# Mutations in a minibinder against a BLUF domain-containing protein

The target is a BLUF domain-containing protein from Caulobacterales.

Target sequence: MTDPLARRGLYRLIYASRAADPAAIDETLRAVVASSIQNNRIDDITGFLAAGEGRFLQVLEGPGQTVAQAYERIGADPRHDEIVLIADGPAERRLFSDWNMGQRRLAAEDASALSEVGLEHFTPAGLDEERAIRLLSLLGARHLR

Starting binder sequence: MSFLFQYVAEPFRRVVKSLKNLSEERLRELFNERAKEYHGRRKFAPEYLERNFRYFLDWVRSQ

This is the structural model for those sequences.
């Protein structure tokens, strides 16, 4: 029997977290991005990281083992906490592949994107998979312009 | 399958048939204890937990 838990092929993982020091959110954002792609070939991990109101929402896409290792490194980083895994699983295709790791610091104009997923403030830990992907897609489109 | 399901299911692979007659509530207790062990500093969205519990239940019942 093929092991249904195999981690080969394309995988997607979405999590939310809280910056341990909101005053250092830009430095923390850069560090989380670096941890996401550390020690991987270009294009092994793709995704998007949104930051705002002291919180992060990130999607990681790539080979399952690579995503697992990236998530462990991210989870061990003391610069953020309250890590909530929103979704993970096999994926048919990349959704966030325009950059190794796109990133956006939320701004006032992003209020409409938050509204579309039922949020008044950036509190991504309460999102389900569908709404998290929708929000990241909306923010990713604004990032690319 | 998700990373959580993999962690939860692993210790039961050889004995899953012994779980088949347990109630859904008892199986949820077992699942939640394993998910808590996996938790560390991490938490899970409620929908994610529920979906993975349903996978665990279906897996047990299909044996």

All structures and binding outcomes described here are computed predictions, and none comes from an assay.

## The binder loop beside target residues 83–85

The first mutant gives the binder tyrosine in place of Arg13, glutamine in place of Arg42 and glutamate in place of Lys43. Arg13 has no steady contact, Arg42 forms a salt bridge with target Glu72, and Lys43 pairs its backbone with target Ile83 and Leu85. Under these mutations, predicted affinity holds about steady, and the starting design remains the baseline. Gln42 loses the salt bridge but, like arginine, lies against target Tyr71 and Ile83. Glu43 keeps the backbone pairing. These retained contacts may matter more than the charges.

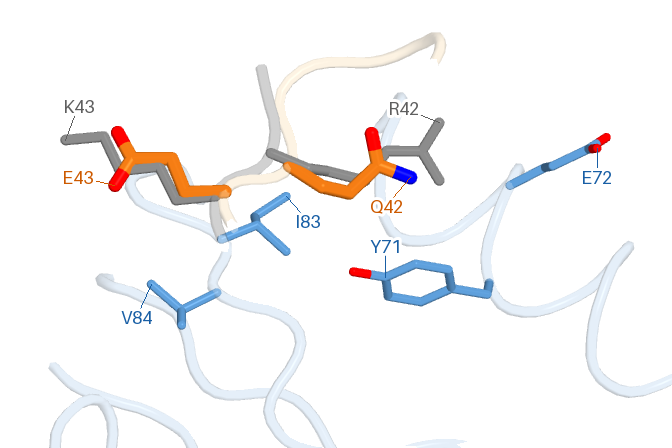
Glutamate in place of Lys43 and glutamine in place of Arg42, with old side chains gray, new ones orange, and target Tyr71, Glu72, Ile83 and Val84 blue. Throughout, dashed lines are the polar contacts of just the one model drawn; the description keeps to bonds found in a majority of the models.

The next mutant has threonine in place of Ser2, alanine in place of His39 and leucine in place of Phe44. Ser2 grazes target Tyr11 and Asp88, His39 has no stable partner, and Phe44 rests on target Leu85. The combination is expected to improve binding greatly and becomes the baseline. Thr2 packs against target Asp88, and Leu44 keeps the Leu85 contact. Leucine may fit this hydrophobic spot better than a ring does, although no mutation is tested alone.

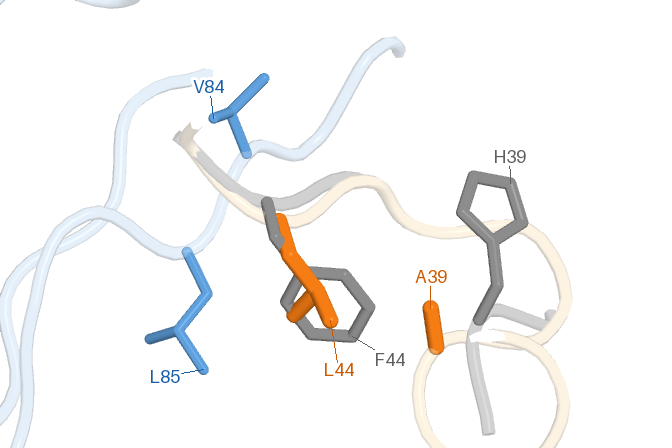
Leucine in place of Phe44 and alanine in place of His39, with target Val84 and Leu85.

Tyrosine in place of Met1 is combined with glutamate in place of Lys43 and histidine in place of Leu44. Binder Met1 brushes target Tyr11 and Pro90, while the loop residues run along target Ile83 to Leu85. The prediction is that binding weakens sharply, so the baseline stands. The binder shifts: Tyr1 gains a backbone hydrogen bond to target Tyr11, and binder Phe3 loses its own. The loop contacts persist, but polar histidine may suit target Leu85 poorly.

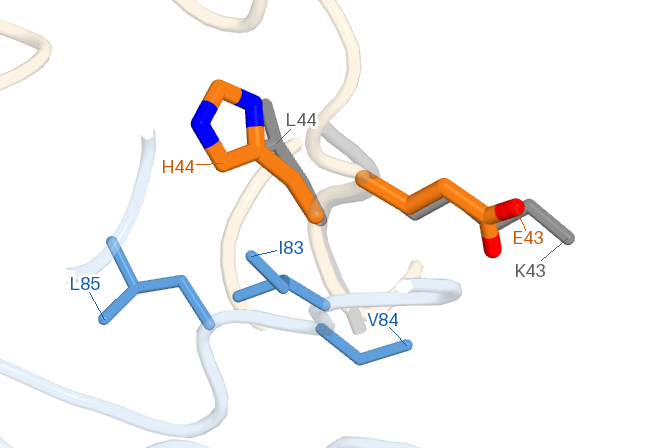
Glutamate in place of Lys43 and histidine in place of Leu44, with target Ile83, Val84 and Leu85.

## The loop and its flanking helices

Another mutant carries leucine in place of Arg42, glutamine in place of Tyr48 and alanine in place of Arg51. The arginines pair with target Glu72 and Glu129, respectively, and Tyr48 covers target Leu85 to Asp88, hydrogen-bonding to the aspartate. Under these mutations, computed affinity falls steeply, and they are discarded. No reliable pose emerges, plausibly because the salt bridges and a broad aromatic surface disappear together.

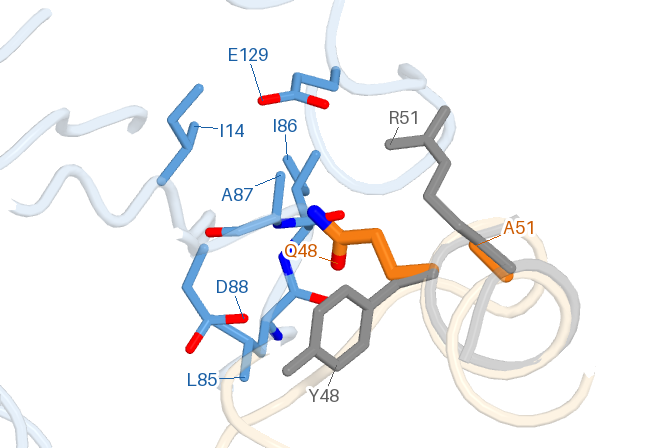
Glutamine in place of Tyr48 and alanine in place of Arg51, overlaid on the baseline pose, with target Leu85 to Asp88 and Glu129.

Leucine in place of Arg13 comes with phenylalanine in place of Tyr38 and glutamine in place of Lys43. Arg13 makes no lasting contact, Tyr38 only skims target Leu85, and Lys43 touches target Val84 alongside its backbone pairing. The modelling suggests that this set strengthens binding, and it becomes the baseline. Phe38 settles onto target Leu85, and binder Phe3 gains packing with target Asp88. Gln43 preserves the lysine's contacts, while binder Leu13 has no steady partner yet. Losing the hydroxyl may let the ring at 38 sit closer to a nonpolar neighbour, though its share is uncertain.

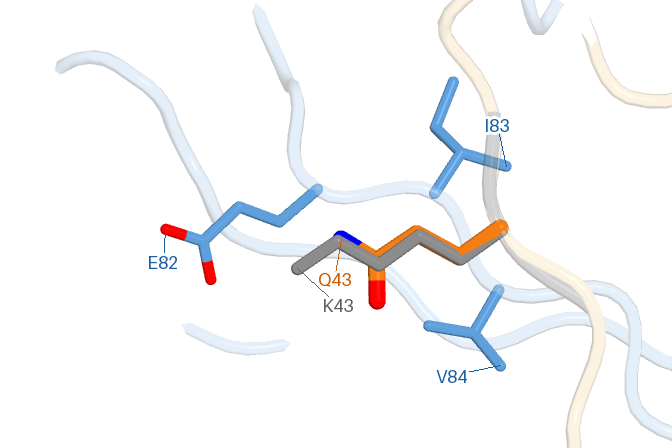
Glutamine in place of Lys43, with target Glu82, Ile83 and Val84.

The following mutant has tryptophan in place of Phe38, which contacts target Leu85, and glutamate in place of Gln43, which lies along target Ile83 to Leu85. The pair is expected to weaken binding and is not kept. Both positions retain their contacts, although binder Phe3 loses its packing with target Asp88. Tryptophan's bulk is a possible cause, since glutamate at 43 is tolerated in the first mutant.

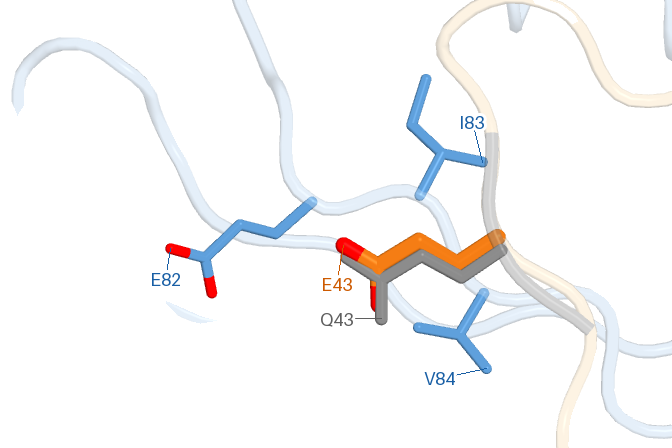
Glutamate in place of Gln43, with target Glu82, Ile83 and Val84.

Histidine in place of Gln43, alanine in place of Leu44 and glutamine in place of Arg51 alter side chains that meet target Val84, Leu85 and Glu129, respectively. Under these mutations, predicted affinity drops greatly, leaving the baseline unchanged. His43 keeps the backbone pairing and adds packing on target Glu82 and Ile83. However, Ala44 hardly reaches the target and Gln51 loses the salt bridge, and either loss could account for the decline.

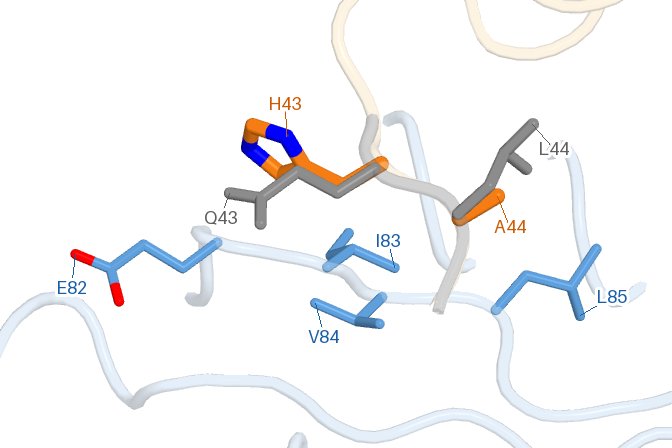
Histidine in place of Gln43 and alanine in place of Leu44, with target Glu82 to Leu85.

The loop next receives glycine in place of Gln43, serine in place of Leu44 and proline in place of Ala45. Gln43 and Ala45 both hydrogen-bond to the backbone of target Leu85, and Leu44 packs against that residue. The prediction is much weaker binding, and the baseline is retained. The mutant cannot be placed on the target with confidence. Proline lacks the amide hydrogen used in strand pairing, glycine adds flexibility and serine removes hydrophobic surface, so each may contribute.

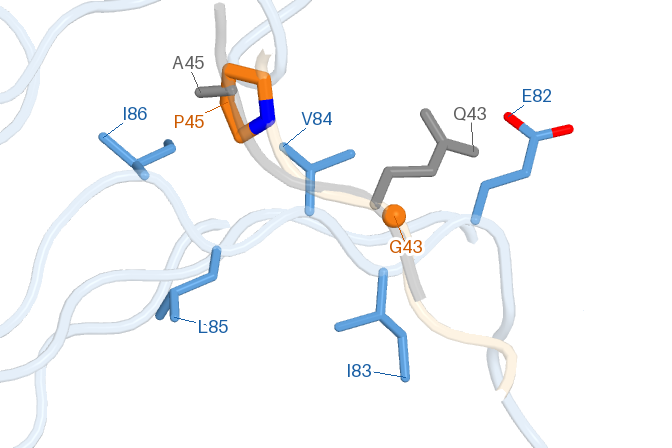
Glycine in place of Gln43 and proline in place of Ala45, with target Glu82 to Ile86.

## The binder's N-terminus near target Tyr11

Leucine in place of Phe3 accompanies asparagine in place of Gln43. Phe3 sits among target Tyr11, Leu13, Gly64, Ala68 and Asp88, and Gln43 pairs with target Ile83 and Leu85. These mutations are expected to leave binding about as is and are not adopted. Leu3 loses target Leu13 and Gly64 but keeps the other contacts, while Asn43 adds a hydrogen bond to the backbone of target Ile83. A smaller hydrophobic residue seems adequate at 3, unless the added bond masks a cost.

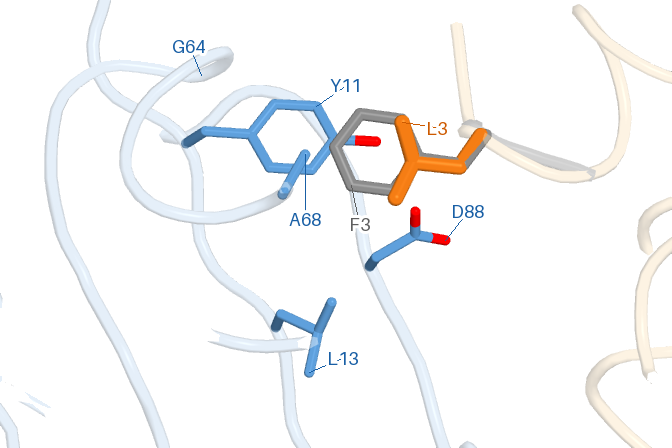
Leucine in place of Phe3, with target Tyr11, Leu13, Gly64, Ala68 and Asp88.

The next mutant has serine in place of Met1 and serine in place of Asn52. In this baseline, binder Met1 makes a backbone hydrogen bond to target Tyr11, and Asn52 has no steady contact. Under the pair, predicted affinity goes up, giving a new baseline. Ser1 only brushes the target and Ser52 has no stable partner. Elsewhere, binder Ala45 gains packing on target Ile86, and Arg51 gains a hydrogen bond to the backbone of target Asp88. The benefit may therefore be indirect.

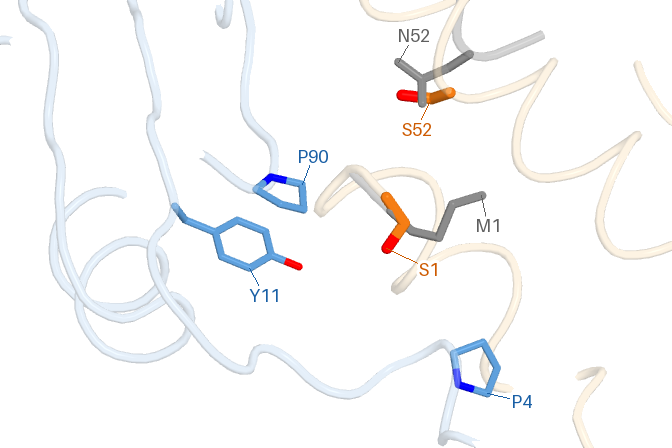
Serine in place of both Met1 and Asn52, with target Pro4, Tyr11 and Pro90.

## The periphery of the interface

Threonine in place of Pro11, glycine in place of Asn21 and valine in place of Glu37 change binder residues without steady target contacts. The modelling suggests essentially unchanged binding, and the baseline stays. The new residues also remain unengaged. The hydrogen bond from binder Arg51 to target Asp88 disappears at no evident cost.

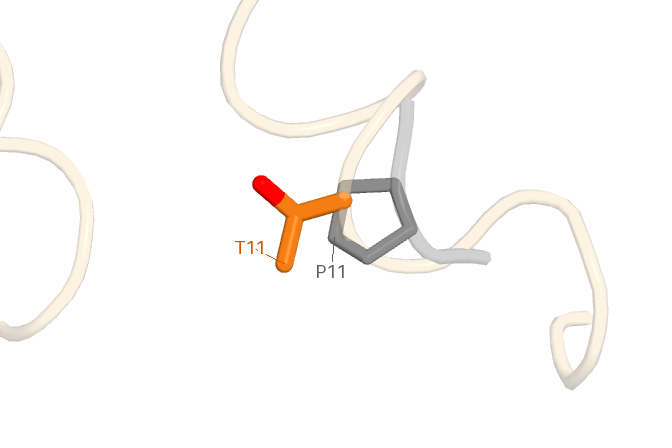
Threonine in place of Pro11, with no target residue near enough to draw.

Another mutant has histidine in place of Tyr7, glycine in place of Arg41 and alanine in place of Glu47. Of these, only Glu47 touches the target in the baseline, lightly, at Asp128. The set is expected to leave binding much as it is and is not carried forward. None of the replacements makes a lasting contact. Binder Arg42 leaves target Tyr71 and Arg51 loses its bond to target Asp88, suggesting that neither contact is essential.

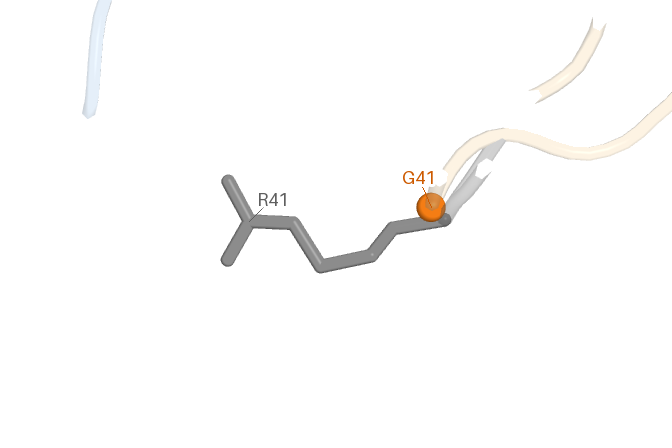
Glycine in place of Arg41, with no target residue near enough to draw.

Leucine in place of Asn32, valine in place of Glu37 and glycine in place of Arg41 again involve residues with no stable partner. Under these mutations, computed affinity holds about steady, and the baseline is kept. The replacements add no contacts, and the same links to target Tyr71 and Asp88 lapse, again apparently without penalty.

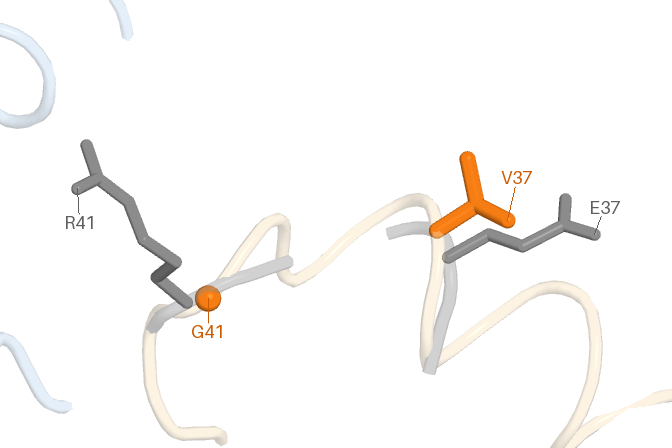
Glycine in place of Arg41 and valine in place of Glu37, with no target residue in range.

Leucine in place of Asn32 and valine in place of Glu37 are then joined by glutamine in place of Arg34, which likewise lacks a steady contact. The prediction is little change in binding, so the baseline stands. Binder Trp59 gains contact with target Pro4, and Arg51 loses its bond to target Asp88. The mutated positions stay unengaged, which probably explains their tolerance.

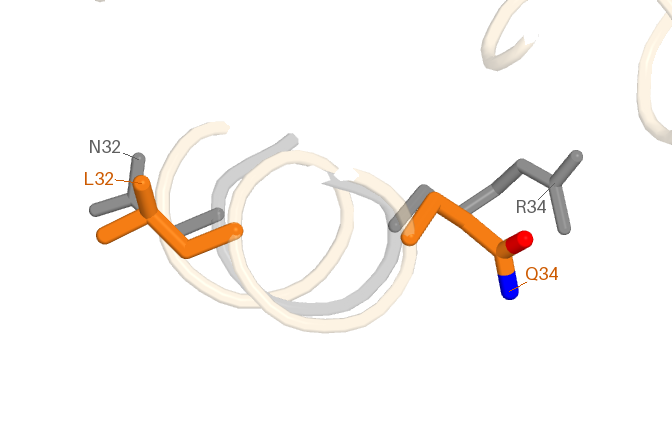
Leucine in place of Asn32 and glutamine in place of Arg34, with no target residue in range.

## Contacts along the first helix and the loop

Valine in place of Thr2 is combined with lysine in place of Glu10 and leucine in place of Arg42. Thr2 grazes target Asp88, Glu10 rests on target Leu5, and Arg42 lies against target Tyr71, Gly75 and Ile83 while pairing with Glu72. These mutations are expected to weaken binding greatly and are dropped. No dependable pose is found, as with the earlier Leu42 mutant. Since glutamine is tolerated there, the lost salt bridge alone seems an insufficient explanation. Leucine's branched, nonpolar side chain or the accompanying mutations may be responsible.

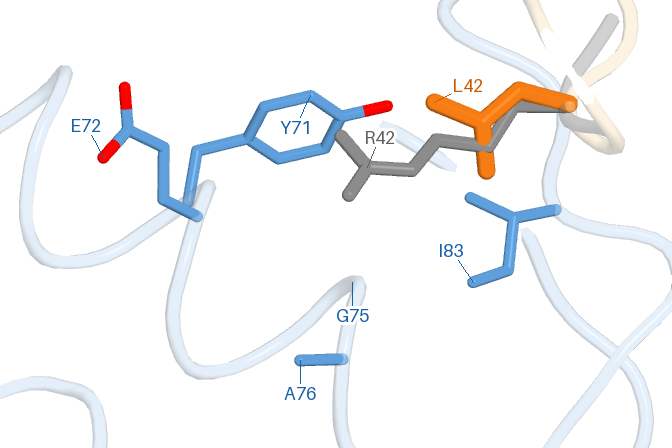
Leucine in place of Arg42, with target Tyr71, Glu72, Gly75, Ala76 and Ile83.

The next mutant carries glutamine in place of Phe3, tyrosine in place of Ala9 and asparagine in place of Arg51. Phe3 occupies the patch around target Tyr11, Leu13, Val67 and Ala68, Ala9 skims target Leu5, and Arg51 engages target Asp88 and Glu129. Under these mutations, predicted affinity falls sharply, and the baseline remains. The binder moves, and Gln3 keeps target Tyr11 and Asp88 but loses most of the patch. Tyr9 meets target Met1, Asn51 disengages, and binder Gln6 loses target Leu5, Arg7 and Tyr11. Reduced hydrophobic burial and the missing salt bridge are both plausible causes.

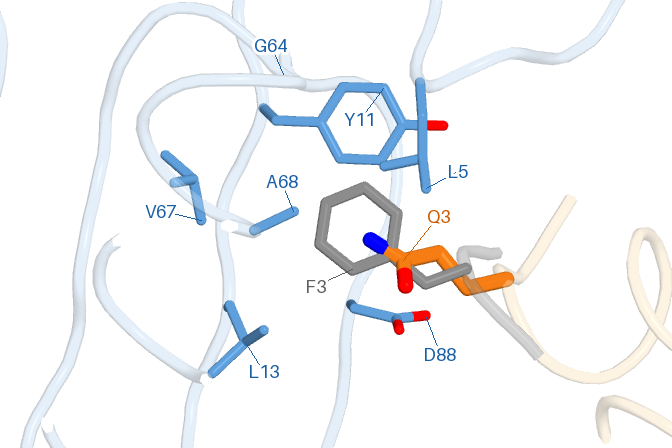
Glutamine in place of Phe3, with target Leu5, Tyr11, Leu13, Gly64, Val67, Ala68 and Asp88.

Methionine in place of Ser1 comes with isoleucine in place of Gln43 and aspartate in place of Glu47. Ser1 lightly touches the area around target Tyr11, Gln43 pairs with target Ile83 and Leu85, and Glu47 brushes target Asp128. The modelling suggests about the same binding, and the baseline is retained. Met1 makes only glancing contacts, and Asp47 sits near the like charge of target Asp128. Ile43 preserves the pairing, consistent with a position that works mainly through its backbone.

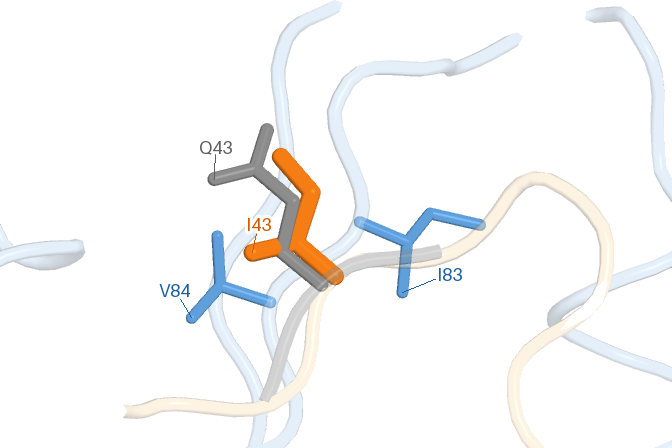
Isoleucine in place of Gln43, with target Ile83 and Val84.

## The interface as a whole

The best design carries Ser1, Thr2, Leu13, Phe38, Ala39, Gln43, Leu44 and Ser52. It is predicted to bind far better than the starting design, and its interface is modelled with confidence.

Final binder sequence: STFLFQYVAEPFLRVVKSLKNLSEERLRELFNERAKEFAGRRQLAPEYLERSFRYFLDWVRSQ

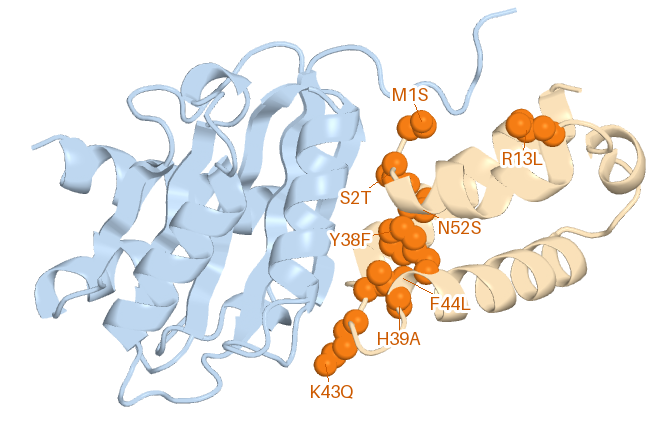
The final complex, with the target pale blue, the binder pale orange and side chains that differ from the start shown as orange spheres.

The predictions favor a binder that pairs the backbone of positions 43 and 45 with target Ile83 and Leu85, then surrounds Leu85 with hydrophobic surface from binder Phe38, Leu44 and Tyr48. The side chain at 43 can vary, with glutamine, asparagine and isoleucine all accommodated. Binder position 3 favors phenylalanine or leucine against target Tyr11 and Ala68. Arginine at 51 complements target Glu129, and arginine or glutamine suits position 42 beside target Tyr71 and Ile83.

The predictions disfavor mutants with a small or polar residue at 44, proline at 45, leucine at 42, glutamine at 3 or 48, tryptophan at 38, or no arginine at 51. Because every mutant combines several mutations, these preferences for individual positions remain inferences.